Biochemist: How does a binder cover an oily patch that has acidic side chains set in and around it? That is the problem at this largely helical site on a DUF5655 domain-containing protein from Lewinellaceae. The binder is a nanobody, numbered sequentially rather than by an antibody scheme.

Target sequence: MAMWTCPKCQRPFRRAGQWHVCSEKTIDEIFAGKPDQVVMAFDDVLVATAEWEPNLITPARHAVMFTNKRAWMVDRPMSKLLELSFFTGELLHSPVLHRSAPDHMGQKKFRHSIRLSGPGELSPEAVALMRKGYDYGNR

Starting nanobody: QLQLVESGGGLVQAGGSMRLSCAASGSIDLYNMGWHRQAPGKQRELVAAIFLGVTYYDDSVKGRFTISRDNTKNTVYLQMNSLKVEDTAVYYCARLLGLRYRALYWGQGTQVTVSS

Here is the predicted structure of the unmutated complex.
């Protein structure tokens, strides 16, 4: 399939002029100035999702986007935490979730978040819930 | 899997400097990357690692070695200064697992020999 490279952000897409969150930042720049613990928590996420394909990982303005057929997860580094946000078609219940609630847009769509303060906190249960978000994006 | 090709090794006198390069076949900007070394008769050991600006150094090389990378060239570097005979080893570039620094895979290695 022919790829189109956005002239602004230099990222490849399948269609010319395809809508996307267009950011000139690199992933290095998004994590610049964040604590080492937050950076290494992101490595845990990359390792946990390494075999999930398709999974395009691109920078946004202040976050890293994970995309299969849809943007299925957004990772936002903060001053002390890494926040993972993903979506499913159902409310989820787990102590690993910081939040699980209906999405504001009035759809049967639920937004969930997990917060990591450092490496080693991403449990198998958290990964299983993230997988539900991945599958929901890939429907 | 990326292909990793090390270069820059050779013979150097103690006290000297050398820079190793690791060219990857694709993007490395999302990978924890690093260098292991294997001295004769010893097991491979982690020397240095880098992920998104976070660096790690083994105590034996701290202050003498500097790991860096150029994502536009898909290349990781190891600058080695104040070399000692004890630094003699085959140096391997590797993609690492974060918490354990275990290599997922490595390149062919490049020999560094430090003579007294």
């Amino acid at each position: 399939m022919a790829m189109w490279t956005c002239p602004k952000c230099q990222r490849p897409f399948r269609r010319a002029g395809q809508w996307h969150v267009c950011s000139e930042k690199t992933i290095d720049e998004i994590f610049a100035g964040k604590p080492d613990q937050v950076v290494m928590a992101f490595d845990d996420v990359l390792v946990a999702t390494a075999e999930w394909e398709p999974n395009l990982i691109t920078p946004a303005r202040h976050a890293v986007m994970f995309t299969n057929k849809r943007a299925w997860m957004v990772d936002r580094p903060m001053s002390k935490l890494l926040e993972l946000s993903f979506f499913t078609g159902e409310l989820l219940h787990s102590p690993v979730l910081h939040r699980s609630a209906p999405d504001h847009m009035g759809q049967k769509k639920f937004r969930h978040s997990i917060r990591l303060s450092g490496p080693g906190e991403l449990s198998p249960e958290a990964v299983a819930l993230m997988r539900k978000g991945y599958d929901y994006g890939n429907r | 899997q990326l292909q990793l090709v090390e270069s820059g090794g050779g013979l150097v006198q103690a006290g000297g400097s050398m820079r190793l390069s690791c060219a990857a076949s694709g993007s490395i900007d999302l990978y924890n990357m690093g260098w292991h070394r294997q001295a004769p008769g010893k097991q491979r050991e982690l020397v240095a690692a880098i992920f998104l600006g976070v660096t790690y150094y083994d105590d034996s090389v701290k202050g003498r070695f500097t790991i860096s990378r150029d994502n536009t060239k898909n290349t990781v570097y190891l600058q080695m200064n104040s070399l000692k005979v004890e630094d003699t080893a085959v140096y391997y570039c590797a993609r690492l697992l974060g918490l354990r620094y275990r290599a997922l895979y490595w390149g062919q290695g490049t020999q560094v020999t430090v003579s007294s």

Structural biologist: Every structure and binding outcome here is computed, and none is measured. At the start, the binder's Leu30 in CDR1 and Phe51, Leu52 and Val54 in CDR2 cover a patch that includes target Ile27, Phe31, Val39, Met40, Phe42 and Leu46. CDR3 reaches target Val47 and Pro119. The target's acids here are Asp28, Asp36, Asp43 and Asp44. Each variant is compared with its parent, the best design so far.

Biochemist: What is the impact of Leu97Met, in CDR3, on binding strength?

Structural biologist: Predicted binding strength is essentially unaffected. Methionine rests against target Val47 just as leucine does, so either flexible, oily side chain seems to serve. The parent keeps Leu97.

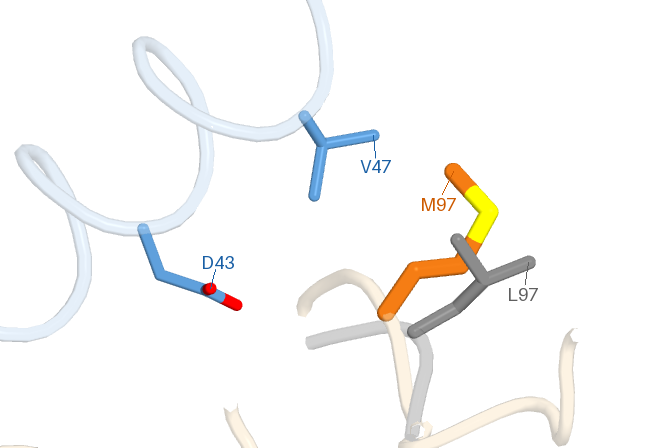
Leu97Met beside target Asp43 and Val47, with the old side chain gray, the new one orange and target residues blue. These views use one predicted model apiece and draw its polar contacts as dashes; the description keeps to bonds found in a majority of the models.

Biochemist: Is Leu30Asp + Leu97Tyr expected to enhance or reduce affinity?

Structural biologist: It is expected to reduce it greatly. The binder shifts: position 30 leaves target Ile27, Leu46 and Ile57 for Val47, while position 97 leaves Val47 for Asp36, Val39 and Met40. A carboxylate probably suits leucine's oily spot poorly, but the swaps come together, so neither takes the blame alone. Both are dropped.

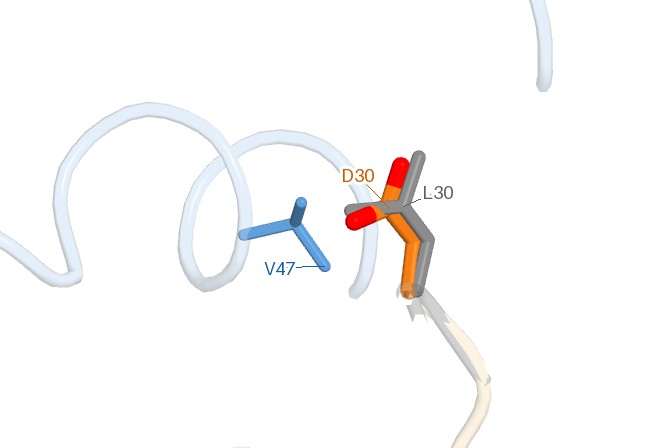
Leu30Asp near target Val47, with the old binder laid onto the new pose.

Biochemist: Does Phe51Tyr reduce how well the binder holds on?

Structural biologist: Yes, the predicted hold is much weaker, so Phe51 stays. Its ring lies against target Val39, Met40, Phe42, Asp43 and Leu46, whereas the tyrosine variant cannot be placed reliably. An added hydroxyl may be hard to fit or bury there.

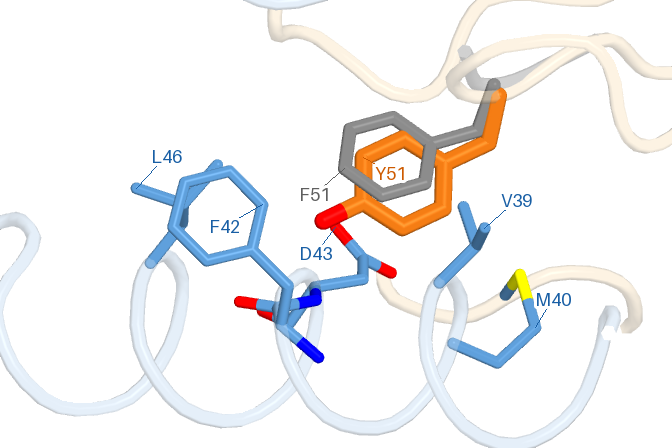
Phe51Tyr laid onto the parent's pose, with target Val39, Met40, Phe42, Asp43 and Leu46.

Biochemist: What does Asn32Asp, in CDR1, do to binding strength?

Structural biologist: Modelled binding strength increases, and this becomes the parent. The asparagine only grazes target Met40 and Asp43, and the aspartate sits near the like charge of Asp43. Binder Phe51 also loses target Met40, Leu99 loses Pro119, and Gly98 loses its backbone hydrogen bond to Asp43. These contacts do not explain the gain.

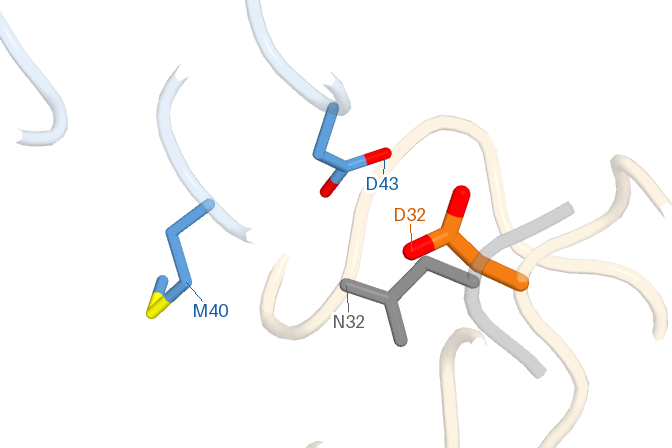
Asn32Asp with target Met40 and Asp43.

Biochemist: Should Phe51Lys + Leu99Val be affinity-enhancing or affinity-reducing?

Structural biologist: It is expected to be strongly reducing, and is set aside. The binder docks differently, with Lys51 leaving the ring's oily site for a salt bridge to target Asp28. In CDR3, position 99 trades target Met40 and Asp43 for Phe31, Val39 and Phe42. Replacing the ring with a charge is a plausible cause, though it is not isolated.

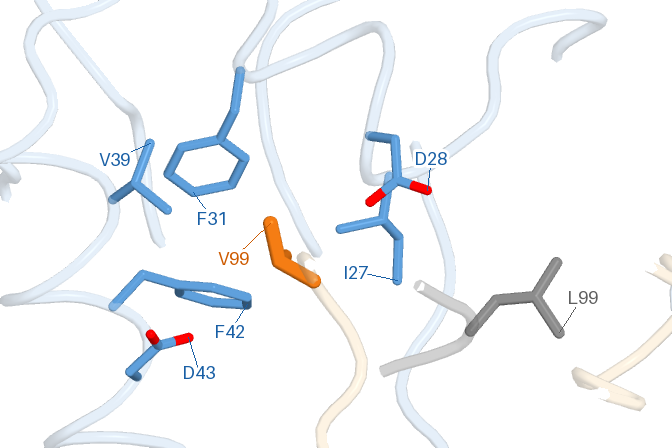
Leu99Val with target Phe31, Val39, Phe42 and their neighbours, the old binder laid onto the new pose.

Biochemist: Does Phe51Ile loosen the hold on the target?

Structural biologist: Yes, the computed hold falls sharply, and the parent stands. No dependable binding arrangement emerges to replace the ring's contacts with target Val39, Phe42, Asp43 and Leu46. Oiliness alone seems insufficient, since a shorter, branched side chain probably cannot cover what the flat ring covers.

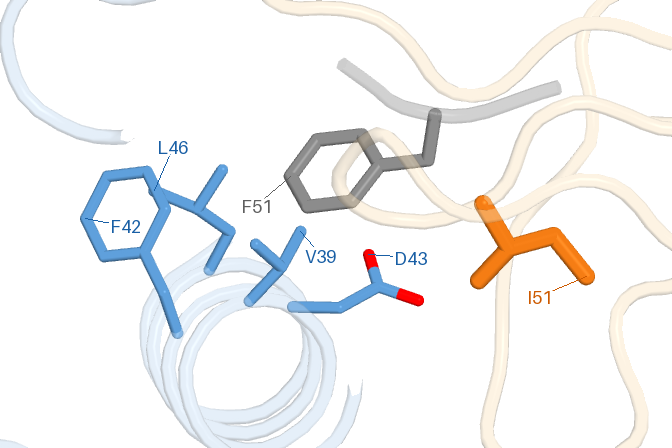
Phe51Ile laid onto the parent's pose, with target Val39, Phe42, Asp43 and Leu46.

Biochemist: How does Asp29Pro + Leu52Tyr affect binding strength?

Structural biologist: Predicted strength decreases greatly, and neither swap is kept. In the parent, Asp29 of CDR1 merely brushes target Arg11, while Leu52 nestles among target Ile27, Asp28, Phe31, Val39 and Phe42. The variant's placement is uncertain. Tyrosine may overfill that space, proline may distort the loop, or both.

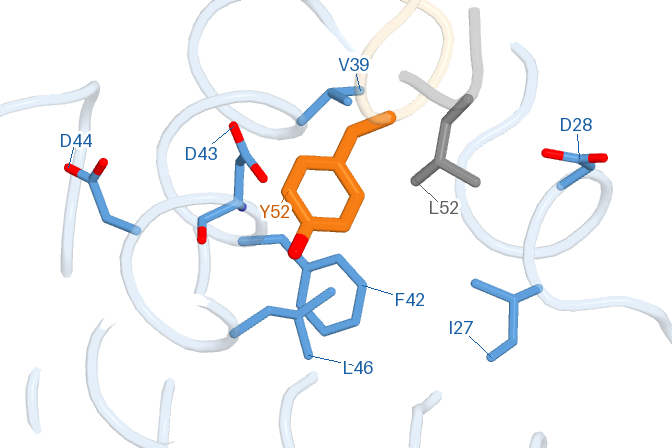
Leu52Tyr laid onto the parent's pose, with target residues including Ile27, Asp28, Val39 and Phe42.

Biochemist: Is Val54Tyr expected to raise or lower affinity?

Structural biologist: It is expected to lower it a great deal, so Val54 remains. Valine touches target Asp36, Val39 and Met40, and tyrosine loses Val39. I infer that a compact side chain sits better against this helix.

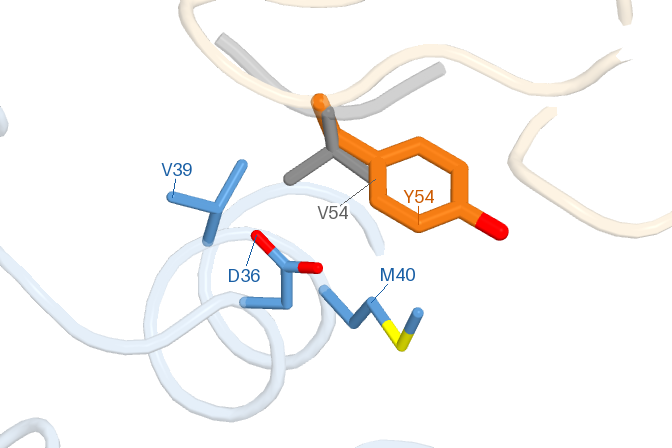
Val54Tyr with target Asp36, Val39 and Met40.

Biochemist: Does Asp32Thr weaken the binder's hold?

Structural biologist: No, the modelled hold is about the same. Threonine replaces the like-charge pairing with a hydrogen bond to target Asp43. CDR3 gains contacts, including a salt bridge from binder Arg100 to target Asp44, while binder Val54 loses target Met40. The chemistry looks more comfortable but brings no clear gain, so the parent keeps Asp32.

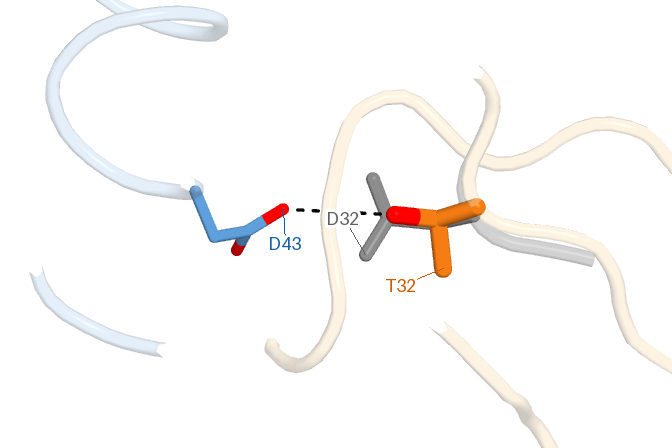
Asp32Thr with target Asp43.

Biochemist: What is the impact of Arg102Lys, in CDR3?

Structural biologist: Computed binding strength increases, and Lys102 joins Asp32 in the parent. Neither arginine nor lysine makes a consistent contact with the target, so the interface offers no explanation.

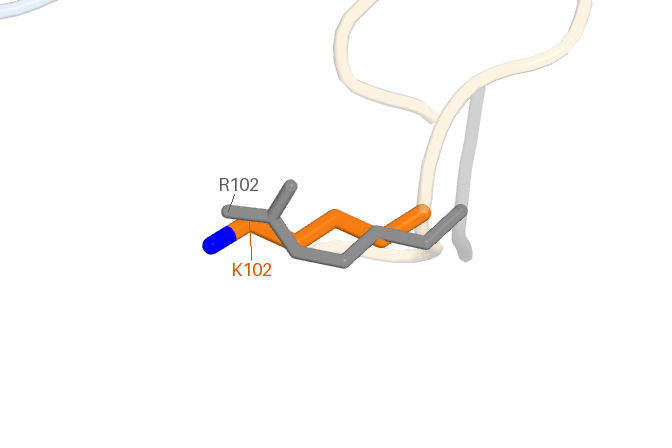
Arg102Lys, with no target residue close enough to be drawn.

Biochemist: Is Leu30Tyr + Asp32Lys expected to be enhancing or reducing?

Structural biologist: It is expected to enhance affinity, and both swaps enter the parent. Leu30 touches target Ile27, Phe42 and Ile57 beforehand, and Tyr30 lies on Ile27, Leu46 and Ile57. Lys32 turns the like-charge pairing with target Asp43 into a salt bridge. Nearby, binder Asp29 settles against target Thr26 and Ile27, hydrogen bonding to the latter's backbone, although binder Phe51, Val54 and Leu99 give up some contact. Complementary charge and a broader side chain may both help, but their shares cannot be separated.

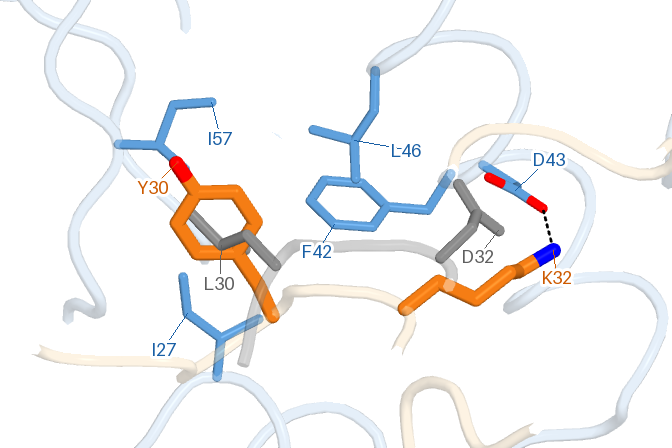
Leu30Tyr + Asp32Lys with target Ile27, Phe42, Asp43, Leu46 and Ile57.

Biochemist: Does Lys32His reduce the hold?

Structural biologist: Yes, the predicted hold is greatly reduced, so Lys32 stays. The salt bridge to target Asp43 gives way to a glancing contact, although binder Val54 regains target Met40. Histidine is shorter and mostly uncharged, which suggests that lysine's reach and charge matter in this parent. Charge cannot be the whole story, given that aspartate outdoes asparagine in the starting design.

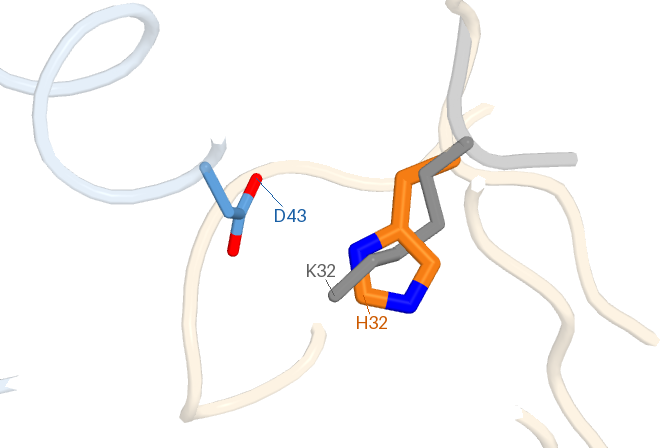
Lys32His with target Asp43.

Biochemist: What effect does Asp29Gln have on binding strength?

Structural biologist: Modelled strength decreases steeply, and Asp29 is retained. Aspartate hydrogen bonds to the backbone of target Ile27 and Asp28, despite the latter's like charge. Glutamine still touches Thr26 and bonds to Ile27, but loses the bond to Asp28, and binder Leu99 loses target Met40. The short carboxylate's fit to the backbone may outweigh the repulsion.

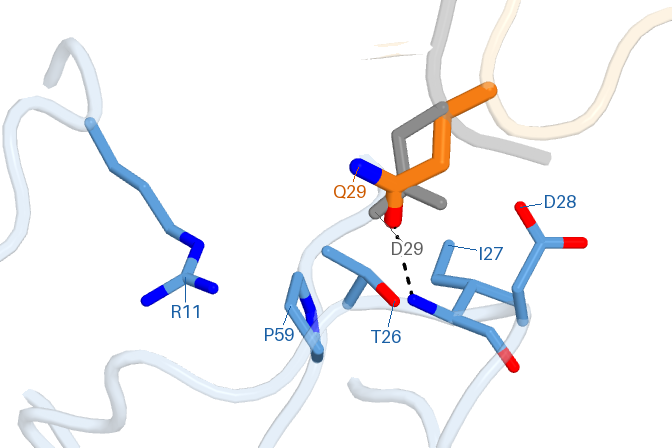
Asp29Gln with target Arg11, Thr26, Ile27, Asp28 and Pro59.

Biochemist: Would Tyr30Phe enhance or reduce affinity?

Structural biologist: It is expected to reduce it greatly, so the parent keeps Tyr30. Phenylalanine retains target Ile27 and Ile57, loses Leu46, and reaches Phe42, Thr58, Pro59 and Val64. Meanwhile binder Asp29 loses target Thr26 and its hydrogen bonds to the target backbone. Without the hydroxyl, the ring may settle in a way that pulls its neighbour out of place, so touching more residues need not help.

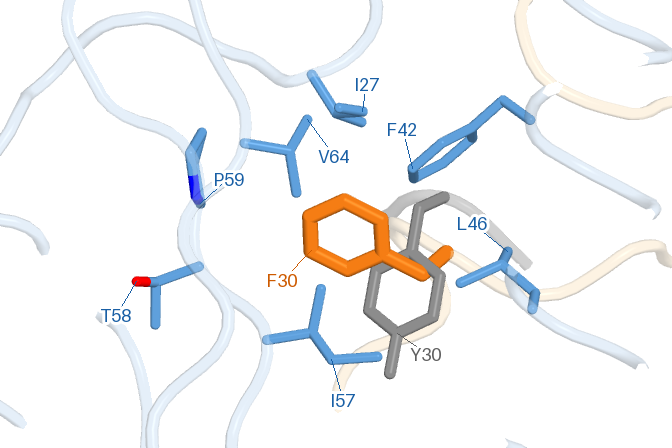
Tyr30Phe with target Ile27, Phe42, Leu46, Ile57, Thr58, Pro59 and Val64.

Biochemist: Does Gly98Ser, in CDR3, lessen the hold on the target?

Structural biologist: Yes, the computed hold is far weaker, and Gly98 stays. In this parent, the glycine backbone hydrogen bonds to target Asp43. Serine makes no lasting contact, and binder Leu97 comes away from target Val47. The loop may need glycine's small size or backbone freedom.

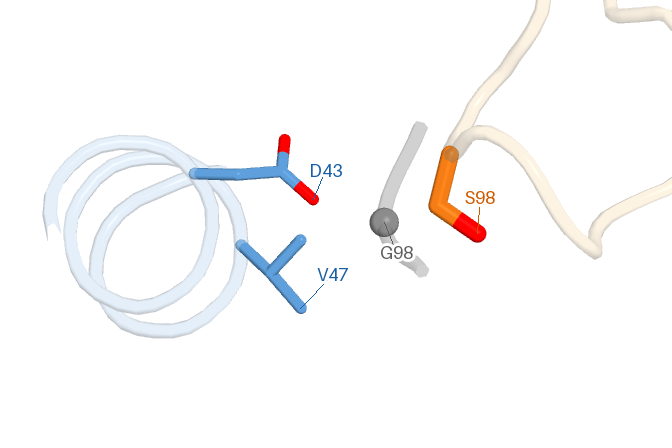
Gly98Ser with target Asp43 and Val47.

Biochemist: Is Asp29Tyr + Tyr30Ile expected to enhance or reduce affinity?

Structural biologist: It is expected to reduce it severely, and the parent is unchanged. Tyr29 touches target Ile27 but lacks aspartate's hydrogen bonds to the backbone, while Ile30 keeps target Ile27 and Ile57 but loses Leu46. Binder Phe51 regains target Phe42, and Leu99 loses Met40. Either swap could be responsible.

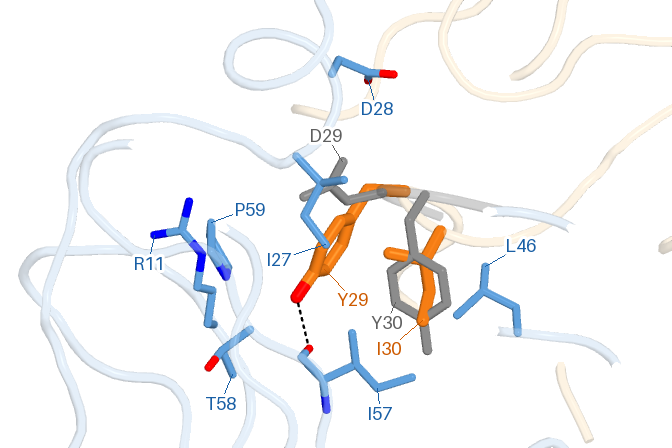
Asp29Tyr + Tyr30Ile with target residues including Ile27, Asp28, Leu46 and Ile57.

Biochemist: Which design comes out best overall?

Structural biologist: The one carrying Leu30Tyr + Asn32Lys + Arg102Lys relative to the start. It is predicted to bind far better than the starting nanobody, and its interface is modelled with confidence.

Final nanobody: QLQLVESGGGLVQAGGSMRLSCAASGSIDYYKMGWHRQAPGKQRELVAAIFLGVTYYDDSVKGRFTISRDNTKNTVYLQMNSLKVEDTAVYYCARLLGLRYKALYWGQGTQVTVSS

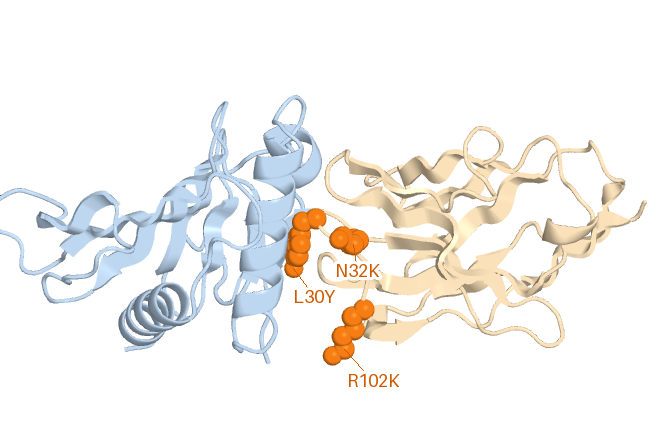
The whole final complex, with the target pale blue, the binder pale orange, and the side chains from Leu30Tyr + Asn32Lys + Arg102Lys as orange spheres.

Biochemist: So what does this target want from a binder?

Structural biologist: The predictions favor a closely fitted oily centre with polar partners around it. In CDR2, that means a plain aromatic ring at 51 against target Val39, Asp43 and Leu46, leucine at 52, and a compact valine at 54. In CDR1, they favor aspartate at 29 for the target backbone, tyrosine at 30 over target Ile27, Leu46 and Ile57, and, alongside that tyrosine, lysine at 32 facing target Asp43.

In CDR3, they favor glycine at 98 for its backbone bond to that same acid, and leucine or methionine at 97 beside target Val47. Binder Leu99 covers target Met40 and Pro119, and Lys102 is preferred for no visible reason. The binder's framework Arg69 and Asn71 engage target Asp28, though no swap tests them.

The predictions argue against replacing Phe51, putting a bulky ring at 54, giving 98 a side chain, or removing the hydroxyl of Tyr30. They also disfavor giving up the bonds made by Asp29 and Lys32 once those are in place.